Changing a nanobody against a Bacillus peptidase M23

The target is peptidase M23 from Bacillus, possibly a single domain of it: MIHTIRSLILLAYCALVINIQFNLEADKTTNRQIKNAADIAVHDASIALNRSELADGKVVFDPKKAEEYFNSSLSKNLNLKGSSSNFQPVKSSFYKTAVKLEKLVFIDDNTVGISFPFVYKDPDFHIREELHGPSVLAVITTDSPRYFAGDSTKITRAAVYEYKK

The starting nanobody, numbered sequentially along its chain: QVQLQESGGGLVQAGGSLRLSCAASGNLSDFSSVGWYRQAPGKEREFVAGILETDIYYADSVKGRFTISRDNAKNTVYLQMNSLKPEDTAVYYCAAKRRSESGLYWGQGTQVTVSS

Backbone model:
């Protein structure tokens, strides 16, 4: 009787510890993956320059192409579908809920009110980035997956790519 | 196409206040950045205040005295200028950039003159 109760308590404890370990690893993986994917996506978006402005010596992004390149890059790297600010995971994706693009900002030679170096601030997402040139900034949020128990952790990452001549 | 129209300029004594308005013909919520520049006679155009998405930026010379705001319902950007100094005398220009476009839009300018 007493050995049976001790074994059940130990089994419940082990199951709890294993579940906590999975949740921590999911959080770490989510943090790393969305940061890496966002970094690649802002870099890919930065390729989309307005060639007419560049001929005049100004680095100015083409917003439609840059957003298209961003969306394609992010969707490929995180196994998502969709073309807007709310990307849905495909069945093979690590993610279980939408990956949300909270912010996609193009800062360039036609942006009103800046001169480089420039400190970009966003209090809502706690962003403070010193920019020395035209840049693409993105903020991405998703829930870390939970496969057994526990509340999902909402993970938000910012990515910035500064265009260099 | 977007047209920007400034208003509210004029003559004011040092220490006084003025409020500039910039009315946009389009939907102001479509702009990634909006703001104000000024150009004094014989000087280059300089930045005064701007809003990049939701964040506000000021030139050091106007911090604490000027306040920029926007009203998306009225498609208008405001510049409240307090504690005006003679060195604030300039033509004030509204500028805006749409998220969907590479180009920059300018207003025609409004004169602000601060007498001592």
């Amino acid at each position: 009787m007493i050995h049976t109760i001790r074994s059940l308590i130990l089994l419940a404890y082990c199951a709890l510890v294993i579940n906590i370990q999975f949740n921590l690893e999911a959080d770490k993986t989510t943090n790393r993956q969305i940061k890496n994917a966002a970094d690649i996506a802002v870099h890919d978006a930065s390729i989309a320059l307005n060639r007419s402005e560049l001929a005049d010596g100004k680095v100015v992004f083409d917003p439609k192409k840059a957003e298209e390149y961003f969306n394609s890059s992010l969707s490929k790297n995180l196994n998502l579908k969709g073309s807007s600010s709310n990307f849905q995971p495909v069945k093979s994706s690590f993610y279980k809920t939408a990956v949300k693009l909270e912010k996609l900002v193009f800062i360039d030679d036609n942006t009103v009110g800046i001169s480089f170096p420039f400190v970009y601030k966003d209090p809502d997402f706690h962003i403070r980035e010193e920019l020395h040139g035209p840049s693409v900034l993105a903020v991405i949020t998703t829930d870390s997956p939970r496969y057994f128990a526990g509340d999902s952790t909402k993970i938000t990452r910012a990515a910035v790519y500064e265009y260099k001549k | 196409q977007v047209q920007l129209q400034e208003s509210g300029g004029g003559l004011v004594q040092a220490g006084g206040s003025l409020r500039l308005s910039c009315a946009a013909s389009g939907n102001l919520s479509d702009f990634s950045s909006v703001g104000w520049y000024r150009q004094a006679p014989g000087k280059e155009r300089e930045f005064v205040a701007g809003i990049l998405e939701t964040d506000i930026y000021y030139a050091d010379s106007v911090k604490g005295r000027f306040t920029i705001s926007r009203d998306n319902a009225k498609n208008t950007v405001y510049l409240q200028m307090n504690s005006l100094k003679p060195e604030d005398t300039a033509v004030y220009y509204c500028a805006a950039k749409r998220r969907s476009e590479s180009g920059l839009y300018w207003g025609q300018g409004t004169q602000v003159t601060v007498s001592s």

Every structure and every effect on binding described here comes from computer prediction, not from a laboratory test.

Do isoleucine in place of Ser100 and tyrosine in place of Ser102, both in the binder's CDR3, raise, lower or preserve predicted binding? They lower it, so the starting design remains the parent, the best so far. Tyr102 keeps serine's hydrogen bonds to the target's Asn50 and Asn110 and adds packing against Val60, but loses the bond to the Phe61 backbone. Position 100 only grazes the target either way, and it is unclear which change does the harm.

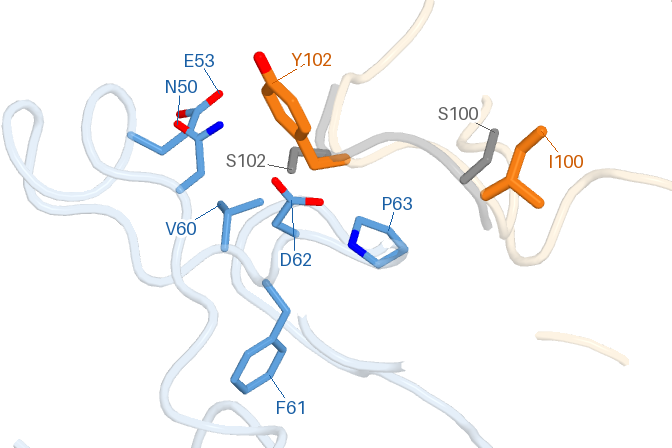
Tyrosine in place of Ser102 and isoleucine in place of Ser100 near the target's Asn50, Val60 and Phe61, with old side chains gray, new ones orange and target residues blue. The close-ups each come from a single predicted structure, whose polar contacts are dashed; a bond that most other predictions lack is treated as absent in the text.

Would a design with glycine in place of Ser33 and asparagine in place of Ser100 bind less well than the parent? No, it is predicted to do about as well, and the parent stays. In CDR1, Ser33 packs against the target's Val112 and hydrogen-bonds to its backbone. Glycine gives up both, while Asn100 remains peripheral. Packing shifts elsewhere, with the binder's Phe47 and Leu52 reaching the target's Ile114, which may offset the loss.

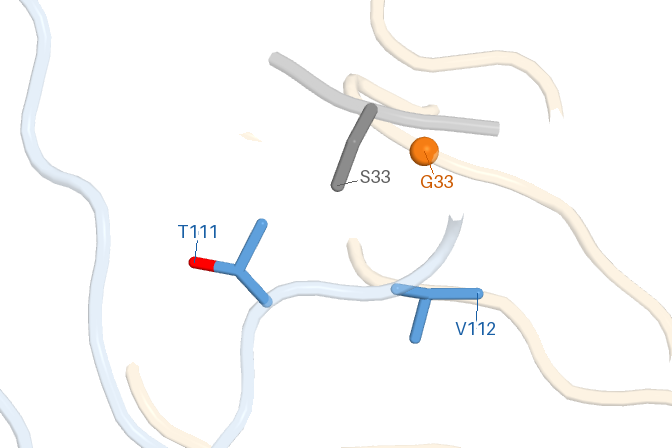
Glycine in place of Ser33, beside the target's Thr111 and Val112.

Is asparagine in place of Lys97 tolerated without loss of affinity? No, predicted affinity falls. This CDR3 lysine forms a salt bridge with the target's Asp108. The shorter, neutral asparagine still rests against the target's Asn110 but cannot pair charges, and the binder's Ser102 loses two hydrogen bonds as well. The salt bridge probably helps hold CDR3 in position.

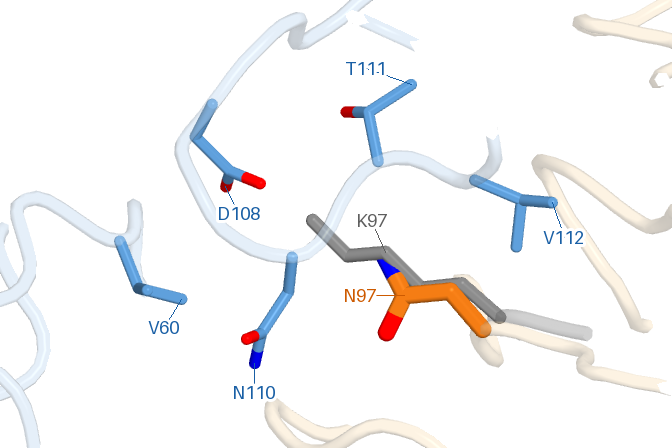
Asparagine in place of Lys97, with the target's Asp108 and Asn110.

Tighter or looser binding with lysine in place of Val34 and phenylalanine in place of Lys97? Far looser, by prediction, with no reliable bound arrangement to inspect. Phenylalanine cannot form the salt bridge to the target's Asp108. Val34 in CDR1 hardly meets the target, but this position usually faces a nanobody's core, where a charge would be costly. Either change could be responsible.

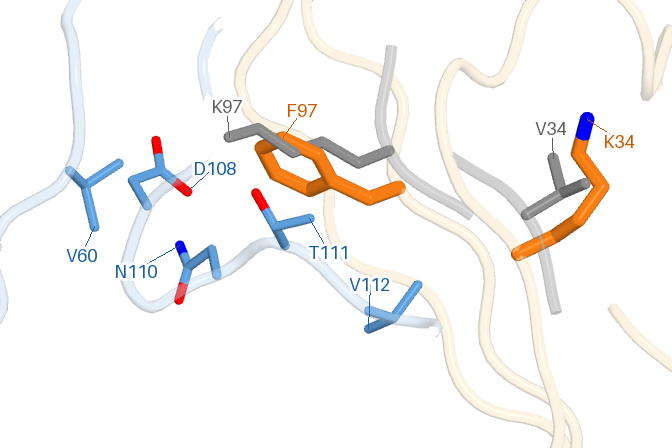
Phenylalanine in place of Lys97 and lysine in place of Val34, with the target's Asp108, Asn110 and Val112.

With tyrosine in place of Arg99 and aspartate in place of Gly103, both in CDR3, does the binder hold on more tightly or more loosely? More tightly in the prediction, and this design becomes the parent. The changed residues do not explain why: Tyr99 only skims the target's Pro63, and Asp103 sits near a like charge, the target's Glu53. The gain may be indirect, since the binder's own Glu53, in CDR2, acquires a salt bridge to the target's Lys103 and a hydrogen bond to Tyr120, though it also nears the acidic Asp122.

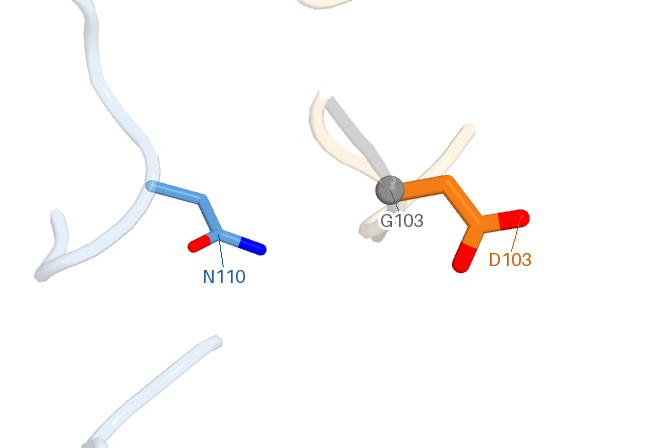
Aspartate in place of Gly103, near the target's Asn110.

How does predicted binding respond to arginine in place of Tyr99 and glutamine in place of Leu104? It increases, and both changes pass into the new parent. Leu104 in CDR3 simply lay against the target's Asn110. Glutamine keeps that contact, hydrogen-bonds to the Asn110 backbone and reaches Val112, so its amide seems well suited to this loop. The restored Arg99 makes little contact. The binder's Phe47 and Leu52 gain packing on the target's Ile114, while its Glu53 loses the two bonds it had just made.

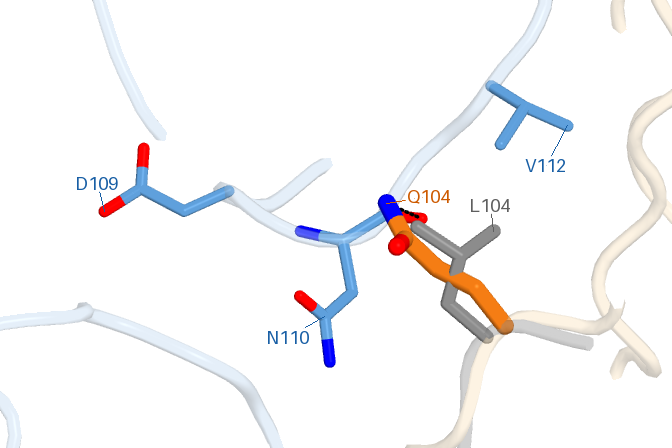
Glutamine in place of Leu104, with the target's Asp109, Asn110 and Val112.

Would lysine in place of Ser33, together with tyrosine in place of Arg99, weaken binding? Yes, the predicted loss is large, and no dependable complex emerges. Tyr99 has already appeared in an improved design, so suspicion falls on the lysine. A long, charged side chain probably cannot fit where the small serine nestles against the target's Val112.

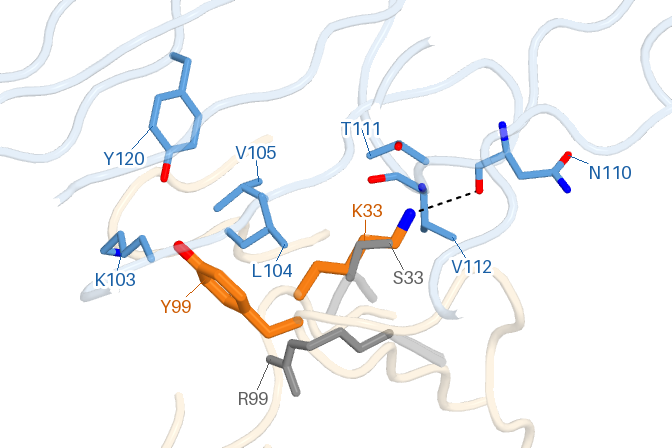
Lysine in place of Ser33 and tyrosine in place of Arg99, with target residues including Asn110, Thr111 and Val112.

Can the binder take arginine in place of Ser33, on its own, and keep its affinity? No, predicted affinity drops sharply, again without a convincing bound structure. This time the effect belongs to position 33 alone. Serine's close fit against the target's Val112 appears to leave no room for arginine, though size and charge cannot be separated here.

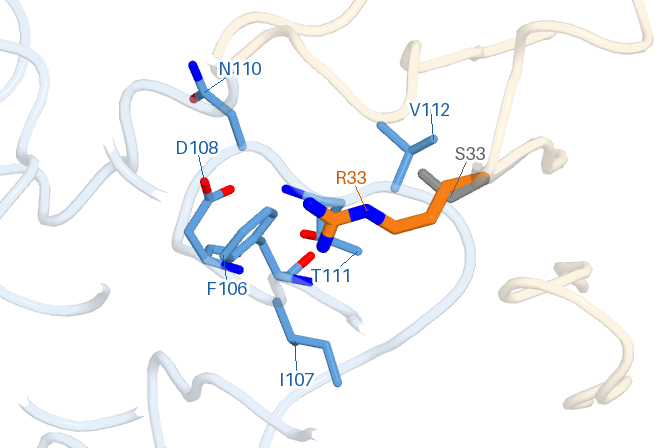
Arginine in place of Ser33, overlaid on the parent's pose beside the target's Asp108, Thr111 and Val112.

Tighter or looser with lysine in place of Asp55 and histidine in place of Ser102? Neither, really, as modelled, so the parent is kept. In CDR2, Lys55 packs against the target's Pro123, which aspartate only brushed. His102 behaves like the earlier tyrosine, keeping the bonds to the target's Asn50 and Asn110 while trading the Phe61 bond for packing on Val60. That trade is evidently not always costly, unless the lysine compensates.

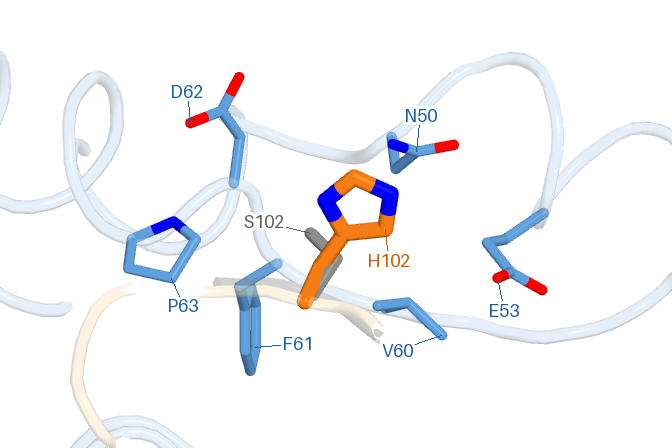
Histidine in place of Ser102, among the target's Asn50, Val60 and Phe61.

Does asparagine in place of the binder's Gly50 make for a firmer or a weaker hold than the parent's? The predicted hold is much weaker. At the start of CDR2, the new side chain hydrogen-bonds to the target's Val112 backbone and presses on Gly113. But the binder's Phe47 loses its packing on the target's Ile114 and Ser115, and Leu52 also leaves Ile114. Glycine probably provides the space that lets this target loop settle in, which is worth more than an extra hydrogen bond.

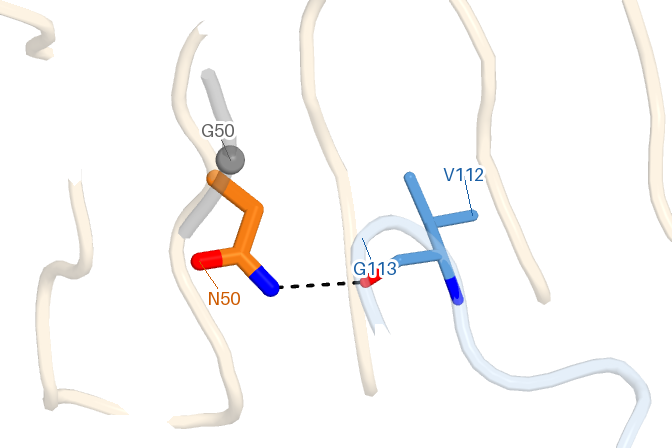
Asparagine in place of Gly50, beside the target's Val112 and Gly113.

Is computed binding increased, decreased or unchanged by asparagine in place of Asp55? Increased, and this design takes over as parent. Aspartate hovered near the target's Lys121 and Asp122 without engaging them. Asparagine packs against Lys121 and hydrogen-bonds to its backbone, and the binder's nearby Tyr57 gains packing on the target's Val119. The amide has nearly the same shape as aspartate, but it can donate a hydrogen bond and carries no charge for Asp122 to repel, which likely explains the gain.

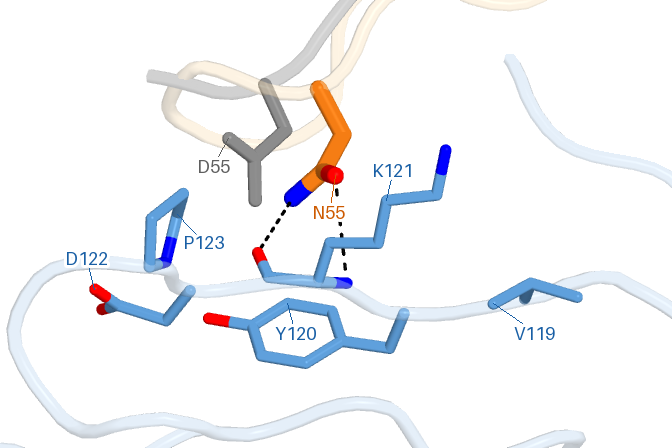
Asparagine in place of Asp55, along the target's Val119 to Pro123.

Would serine in place of Lys97 bind less well than the parent? Yes, less well, according to the prediction. Serine loses the salt bridge to the target's Asp108 and is too short to pack against Asn110. Two different neutral, polar replacements have now fallen short, suggesting that this spot needs lysine's reach and positive charge.

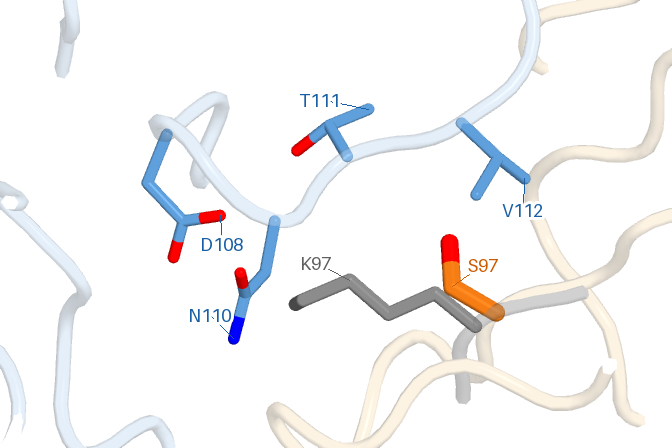
Serine in place of Lys97, with the target's Asp108 and Asn110 to Val112.

Are methionine in place of the binder's Glu53 and valine in place of Ser102 tolerated? Yes, predicted affinity is about the same, and the parent stands. In the parent, Glu53 once again bonds to the target's Lys103 and Tyr120. Methionine swaps those bonds for hydrophobic packing on Val105 and Tyr120. Val102 loses the hydrogen bonds to the target's Asn50 and Phe61, but packs on Asn50 and keeps its backbone bond to Asn110. At both sites, packing seems able to stand in for polar contacts.

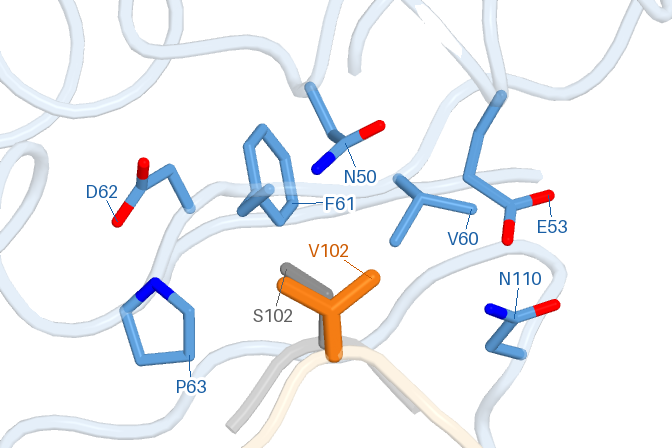
Valine in place of Ser102, near the target's Asn50, Phe61 and Asn110.

Tighter or looser after putting tyrosine in place of Ser33 and glycine in place of Ser100? Much looser in the model, which finds no trustworthy way to bind. Ser100 scarcely contacts the target, though glycine could make CDR3 floppier. The likelier cause is the bulky ring beside the target's Val112. Since tyrosine is neutral, size may be the problem it shares with lysine and arginine.

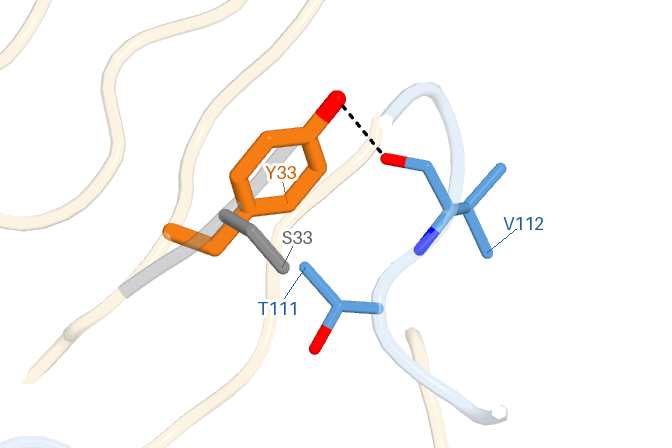
Tyrosine in place of Ser33, next to the target's Thr111 and Val112.

Which way does binding move with threonine in place of Ser33 and aspartate in place of Asn55? It is predicted to loosen. Threonine keeps the hydrogen bond to the target's Val112 backbone and adds packing on Thr111. Aspartate gives up the bond to the target's Lys121, and the binder's Tyr57 loses its packing on Val119. Undoing the earlier gain at position 55 could account for the result, so threonine's own effect remains unknown.

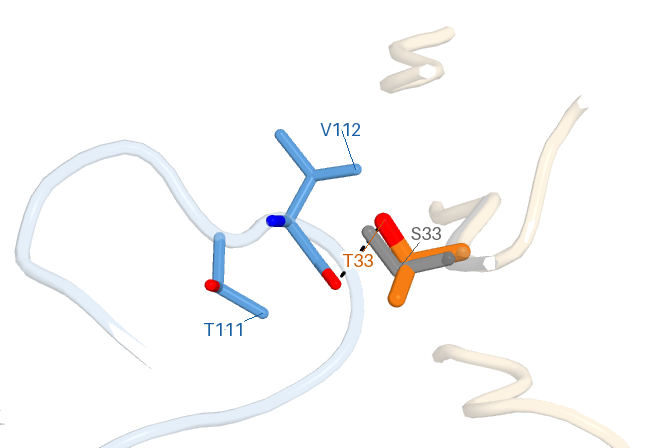
Threonine in place of Ser33, with the target's Thr111 and Val112.

Do histidine in place of Tyr57 and leucine in place of Glu101 raise, lower or preserve modelled binding? They lower it. Tyr57 in CDR2 packs against the target's Ile114, Phe118 and Val119 and hydrogen-bonds to the Val119 backbone. The smaller histidine retains only the Phe118 contact. Position 101 just grazes the target's Pro63 before and after, so the missing tyrosine is the more probable cause.

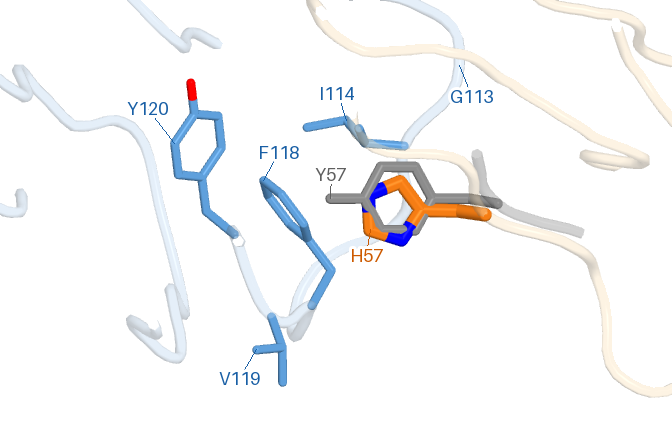
Histidine in place of Tyr57, facing the target's Ile114, Phe118 and Val119.

Would tyrosine in place of Arg99, by itself, bind less well than the parent? No, about as well by prediction, and arginine stays. In this parent, Arg99 hydrogen-bonds to the backbone of the target's Leu104, whereas tyrosine merely skims Pro63. That bond appears dispensable. The result also suggests that Asp103 and Gln104 drove the earlier gains in which position 99 changed alongside them.

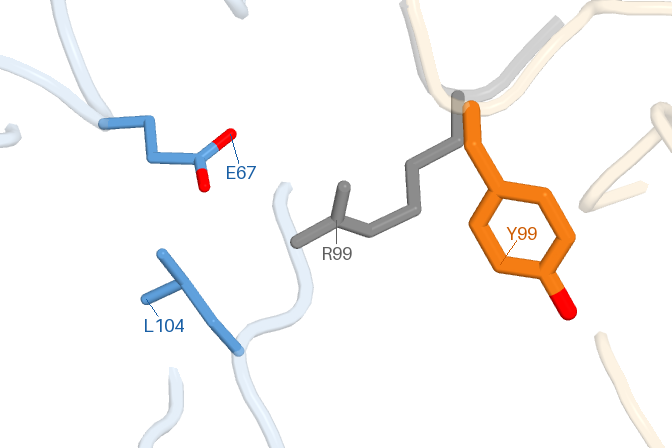
Tyrosine in place of Arg99, with the target's Glu67 and Leu104.

The best design overall carries asparagine in place of Asp55, aspartate in place of Gly103 and glutamine in place of Leu104. It is predicted to bind far better than the starting nanobody, with a confidently modelled interface.

Its sequence is: QVQLQESGGGLVQAGGSLRLSCAASGNLSDFSSVGWYRQAPGKEREFVAGILETNIYYADSVKGRFTISRDNAKNTVYLQMNSLKPEDTAVYYCAAKRRSESDQYWGQGTQVTVSS

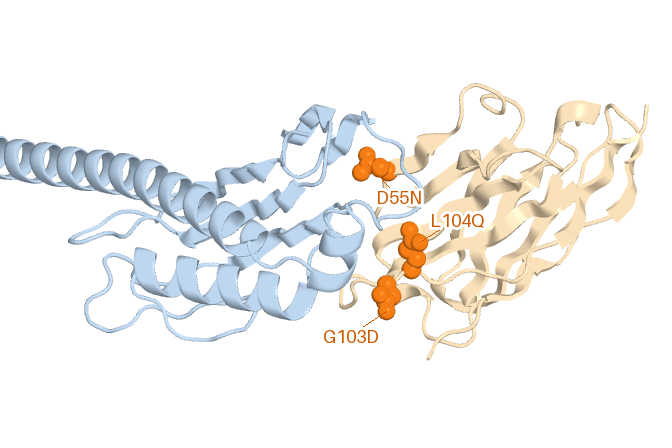
The whole final complex, with the target pale blue, the binder pale orange and the side chains that differ from the start as orange spheres.

The predictions favor a binder that cradles the target's loop from Asp108 to Ser115. That means a long, positive side chain at binder position 97 for the target's Asp108, glutamine at 104 for the Asn110 backbone, and a small residue such as serine at 33 beside Val112. Glycine at 50 appears to leave room for the binder's Phe47 and Leu52 to pack on the target's Ile114. Along the target's strand from Phe118 to Lys121, they favor tyrosine at binder position 57 and a neutral amide at 55.

Aspartate at binder position 103 is worth keeping, although its contacts do not show why, while positions 53, 99 and 102 look more forgiving. The predictions argue against bulk at 33, filling the space at 50, removing the charge at 97, and placing aspartate at 55 next to the target's Asp122.